Nanobody design against the flagellar protein FliT

The target is the flagellar protein FliT from Gilvimarinus.

Target sequence: MTDDSTSGTADNSALARQFSLAIKASDELLQLASSERWQDFERQFRQRDALLQRIDAEVTGLLPLSEQDSVIISEKLKQLRELNDQILTVAERSKSAALGELAKDRSARKALAAYNKP

Starting nanobody, numbered sequentially along its chain, as is the target: EVQLVESGGGLVQPGGSLRLSCTASGMTLIPFPMGWYRQAPGNQRELAATITDDGVTNYADSVKGRFTISRDKNTVYLQMNSLKPEDTAVYYCHLRIFLLSSPNLDYWGQGTQVTVSS

Every structure and outcome here is a computed prediction of the interface, and none has been checked by experiment.

What does P103E do in the binder's CDR3? Prediction: it binds far worse than the starting design, which remains the reference. Proline only grazes target R109 and K110, and with glutamate no reliable complex emerges. An acid might seem to suit these basic neighbours, but proline's ring may matter more by restraining the loop.

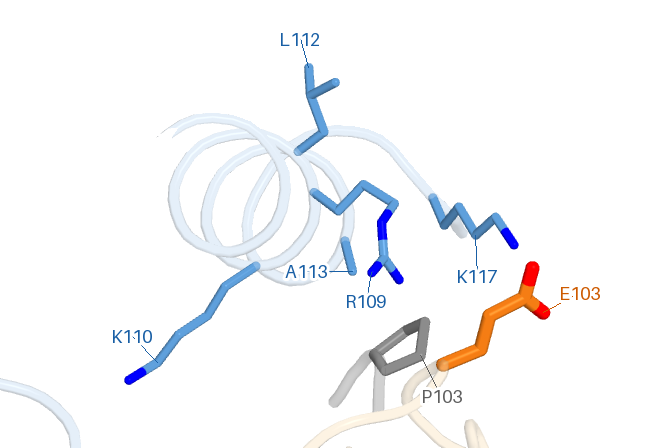
P103E near target R109, K110 and L112, with the old side chain gray, the new one orange and target residues blue. In every panel, a dashed line is a polar contact in that particular model; only those that persist from model to model count as bonds in the text.

How does L100Q, also in CDR3, compare? Prediction: it is far inferior by the score. Leucine lies against target L52, I55, L77 and L80, while its backbone hydrogen-bonds to target D56 and N84. The glutamine design has no dependable placement, perhaps because a long side chain with a polar tip fits poorly on this hydrophobic patch.

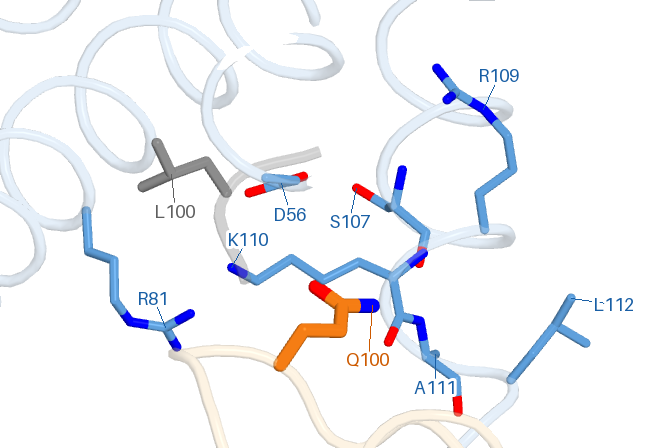
L100Q, overlaid on the earlier pose, with target D56, R81 and K110.

What follows from S102L in CDR3? Prediction: it binds better and becomes the reference. Serine hydrogen-bonds to target D56 through both side chain and backbone. Leucine keeps the backbone bond, rests against target Q53 and D56, and adds a backbone bond to target K110, which binder N104 now hydrogen-bonds to as well. Covering this helix surface seems to be worth more than serine's hydroxyl, even though the residues covered are polar.

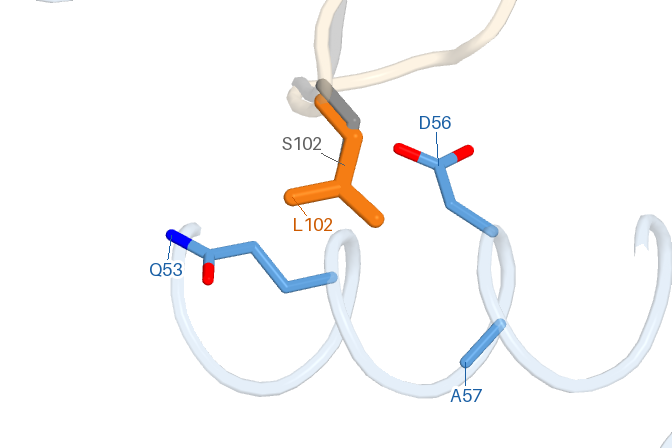
S102L with target Q53, D56 and A57.

What about T28V+L99M+S101G, spanning CDR1 and CDR3? Prediction: the combination is strongly deleterious and yields no trustworthy pose. In the reference, binder T28 hydrogen-bonds to the backbone of target E67, binder L99 leans on target D56, and binder S101 hydrogen-bonds to target D49 and R109. Valine and glycine lack the hydroxyls, and glycine may loosen the loop, but no single replacement can be blamed.

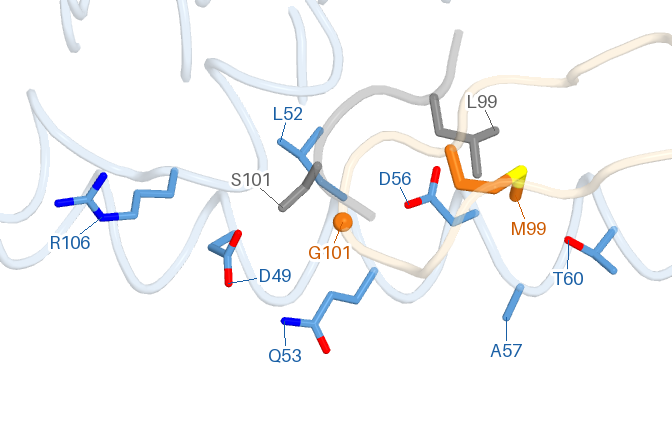
S101G and L99M with target D49, L52, D56 and T60.

How does the design with L100Y fare? Prediction: it binds much worse. Leucine's packing among target L52, I55, L77 and L80 gives way to an uncertain placement of the whole binder. A plausible reading is that the space between these helices is too small for an aromatic ring.

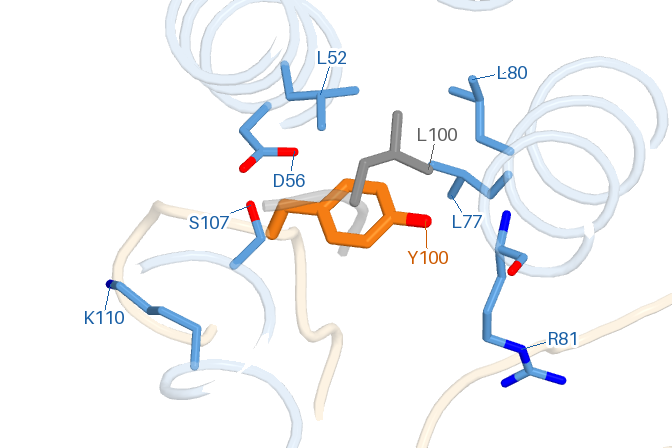
L100Y with target L52, D56, L77 and L80.

What is the effect of N104R in CDR3? Prediction: it is very harmful, leaving no credible complex. Asparagine accepts a hydrogen bond from target K110. Arginine is a poor partner for lysine and would bring another positive charge close to it, which may explain the loss.

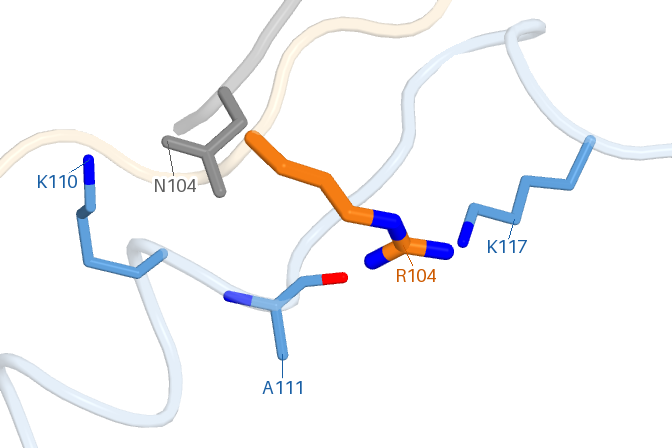
N104R, overlaid on the earlier pose, with target K110, A111 and K117.

Where does P103D leave the design? Prediction: far below the reference by the score. Binder P103 now sits against target R109 and L112, and the aspartate design finds no settled pose. Both acids have fared badly here, suggesting that proline's shape counts for more than charge pairing.

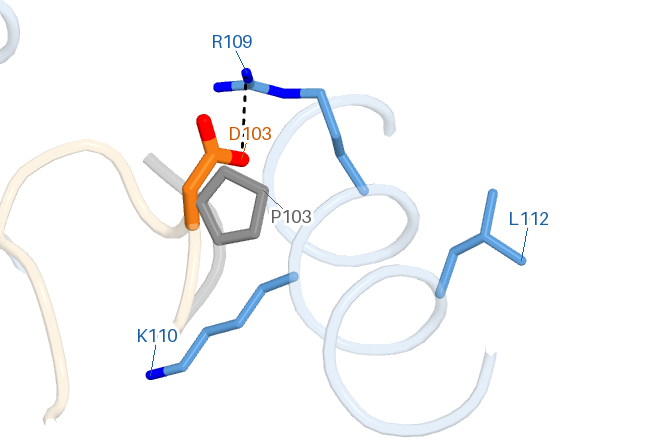
P103D with target R109, K110 and L112.

What happens with I97L+S101T+L105P, all in CDR3? Prediction: binding is much worse, and the binder shifts on the target. Binder L97 only brushes target L63, where isoleucine packed, and P105 loses leucine's faint contacts. Binder T101 hydrogen-bonds to target D56 in place of D49 and R109. The backbone bonds from binder L99 to target K110 and from binder L100 to target N84 also disappear. The loop seems to be displaced, though the replacements cannot be judged separately.

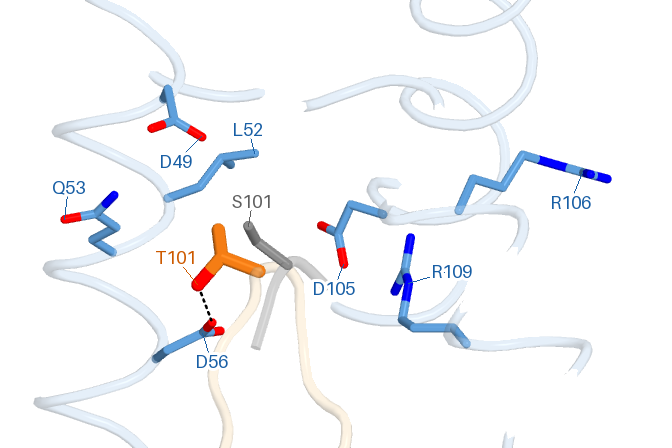
S101T with target D49, L52, Q53, D56 and R109.

How does F32Y+L99A+L102I, in CDR1 and CDR3, turn out? Prediction: it is far inferior by the score, with no convincing pose. Binder F32 rested on target L77, while binder L99 and L102 both lay against target D56. Adding a hydroxyl, shortening a side chain or branching one closer to the backbone could each disturb that fit.

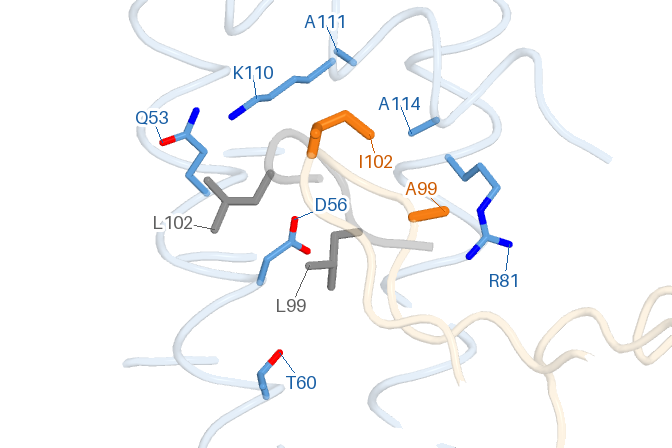
L102I and L99A with target Q53, D56, T60 and K110.

What does L102M+N104D+D106F do to CDR3? Prediction: it binds worse. Methionine keeps leucine's contacts, binder D104 turns the hydrogen bond with target K110 into a salt bridge, and position 106 still hardly reaches the target. Binder framework R45, however, comes near target K117, a like charge. That repulsion may contribute, and a new salt bridge evidently does not guarantee a better design.

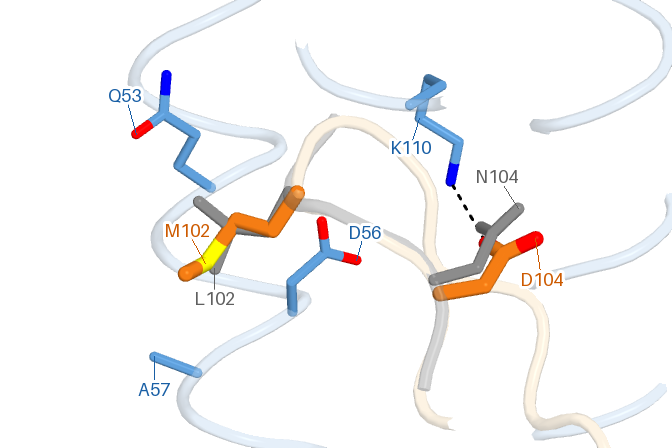
L102M and N104D with target Q53, D56 and K110.

And N104H on its own? Prediction: it is strongly deleterious. Asparagine's hydrogen bond to target K110 is replaced by no reliable binding arrangement at all. Histidine can also accept such a bond, so size or geometry may be the difficulty.

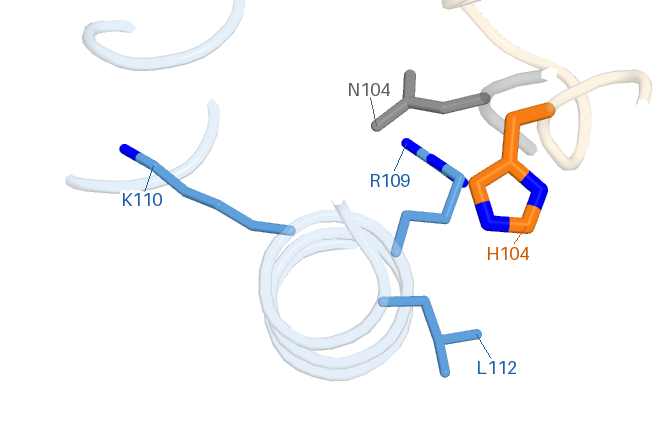
N104H with target R109, K110 and L112.

What comes of I97L alone? Prediction: it binds far worse. Isoleucine packs against L63 in a target loop, whereas the leucine design cannot be placed with confidence. That modest contact does not explain so large an effect. Isoleucine's branch next to the backbone may help shape CDR3.

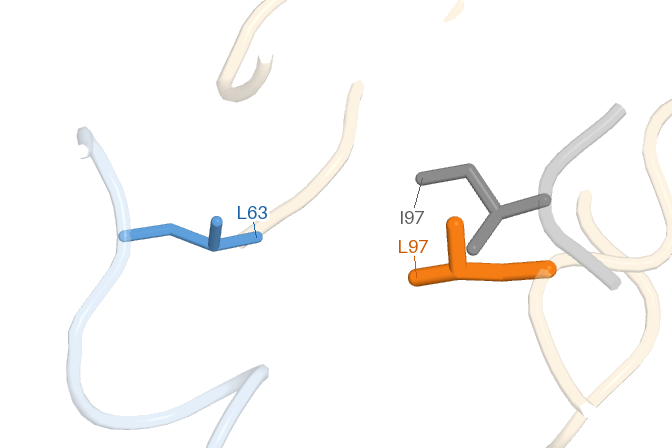
I97L with target L63.

How does G26P+F32L+L102M, in CDR1 and CDR3, compare? Prediction: it is inferior by the score, and the pose moves. Binder P26 gains packing on target P64, but binder V2 and M27 lose theirs. Binder L32 gives up phenylalanine's contact with target L77, and the backbone bonds from binder 102 to target K110 and binder 100 to target N84 vanish. New contacts with target T60 and Q53 apparently do not make up for these losses.

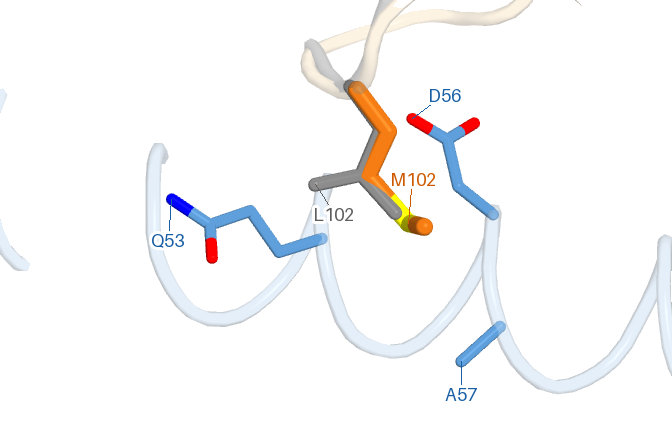
L102M with target Q53, D56 and A57.

What about D54S+I97F+L100I, in CDR2 and CDR3? Prediction: the set is very harmful and gives no dependable complex. Binder D54 scarcely met target K78, whereas binder I97 packed against target L63 and binder L100 filled the hydrophobic patch. The CDR3 replacements are the likelier causes, since both positions have been sensitive on their own.

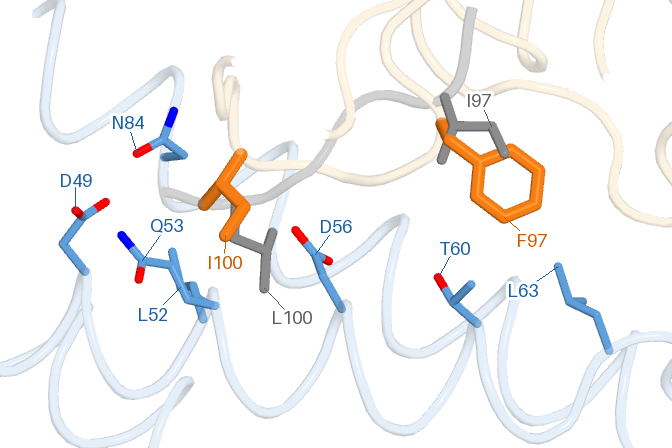
L100I and I97F with target L52, D56, L63 and N84.

What is the result of L99Y+P103R+Y107T in CDR3? Prediction: it binds much worse, with its placement unresolved. Binder L99 lay on target D56, binder P103 on target R109 and L112, and binder Y107 had only glancing contacts. Arginine removes the proline and puts a positive charge beside target R109, though the other replacements may share responsibility.

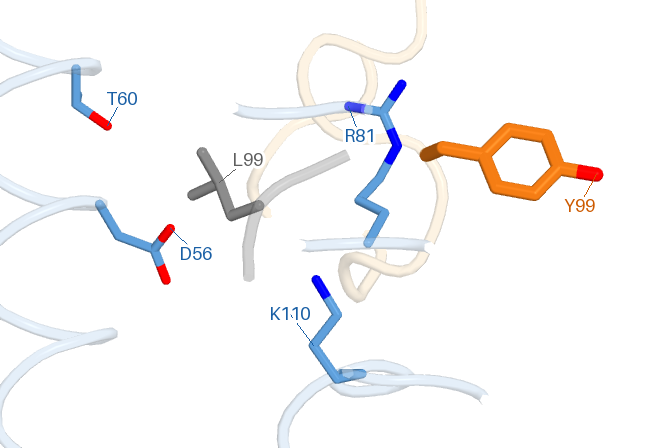
L99Y, overlaid on the earlier pose, with target D56, T60, R81 and K110.

What does F98P do in CDR3? Prediction: it is beneficial, and this design, which retains S102L, becomes the reference. Phenylalanine packed against target R81. Proline keeps that packing and gains a backbone hydrogen bond to the same arginine. Its ring may hold the loop so that the carbonyl faces R81.

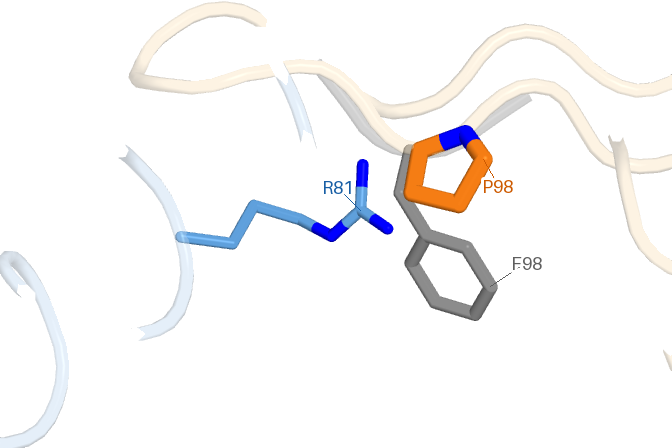
F98P with target R81.

How does I97V+S101N+L105I fare in CDR3? Prediction: it is about neutral, so the reference stays. Binder V97 has a weaker touch on target L63, and I105 rests on target T60 as leucine did. Binder N101 hydrogen-bonds to target R106, R109 and the backbone of D49, and binder W108 gains contact with target K117. The richer polar network brings no net gain, possibly because lost packing offsets it.

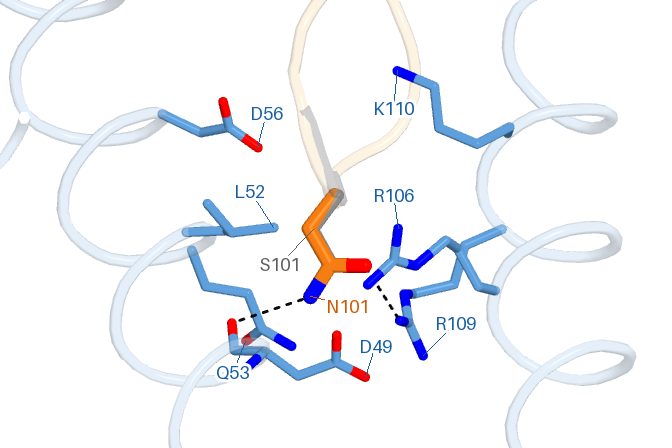
S101N with target D49, Q53, R106 and R109.

What happens with P31G+L100T+S101A, in CDR1 and CDR3? Prediction: it binds better and becomes the reference. Binder T100 loses contact with target I55 but keeps L52, L77, L80 and the backbone bonds, and its hydroxyl bonds to target D56. Binder A101 gives up serine's side-chain bonds, yet packs on target L52 and Q53 and bonds to target D56 and R109 through its backbone.

In CDR1, glycine largely gives up proline's contacts with target S70 and S74. Binder L29 leaves target E67 and S70, while binder T28 and I30 settle against target E67 and framework K73 forms a salt bridge with it. Threonine may suit position 100 because it is compact and serves both the hydrophobic patch and the acid beside it, but the gain belongs to the replacements together.

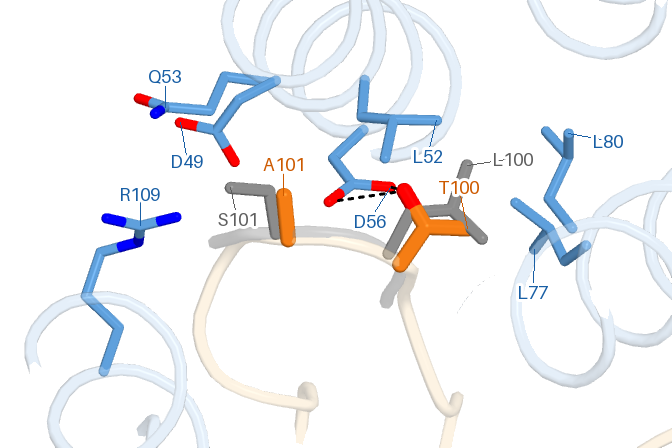
L100T and S101A with target L52, Q53, D56, L77 and L80.

The best design overall carries P31G+F98P+L100T+S101A+S102L. It is predicted to bind far better than the start, with a confidently modelled interface.

Final sequence: EVQLVESGGGLVQPGGSLRLSCTASGMTLIGFPMGWYRQAPGNQRELAATITDDGVTNYADSVKGRFTISRDKNTVYLQMNSLKPEDTAVYYCHLRIPLTALPNLDYWGQGTQVTVSS

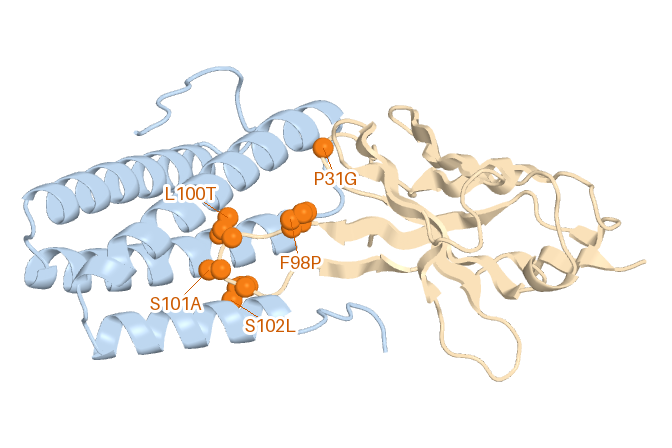
The final complex, with the target pale blue, the binder pale orange and side chains that differ from the start as orange spheres.

The predictions favor a binder whose CDR3 lies closely against the target's helices, with backbone hydrogen bonds to target D56, R81, N84, R109 and K110. Binder position 100 does best with a compact side chain on target L52, L77 and L80, either leucine or, in the final combination, threonine. Position 101 can be as small as alanine, and 102 favors leucine over target Q53 and D56. Prolines at binder 98 and 103 probably hold the loop in shape. Isoleucine at 97 suits target L63, and asparagine at 104 suits target K110.

Around this core, the final model keeps binder L99 on target D56 and has CDR1 against target P64, L65, E67 and S74. Salt bridges join binder D53 to target K78 and binder K73 to target E67.

The predictions argue against glutamine or tyrosine at binder 100, acids at 103, arginine or histidine at 104, and leucine at 97. Extra polar contacts alone are not a dependable guide, and the designs that shift the pose and break CDR3's backbone bonds are expected to bind worse.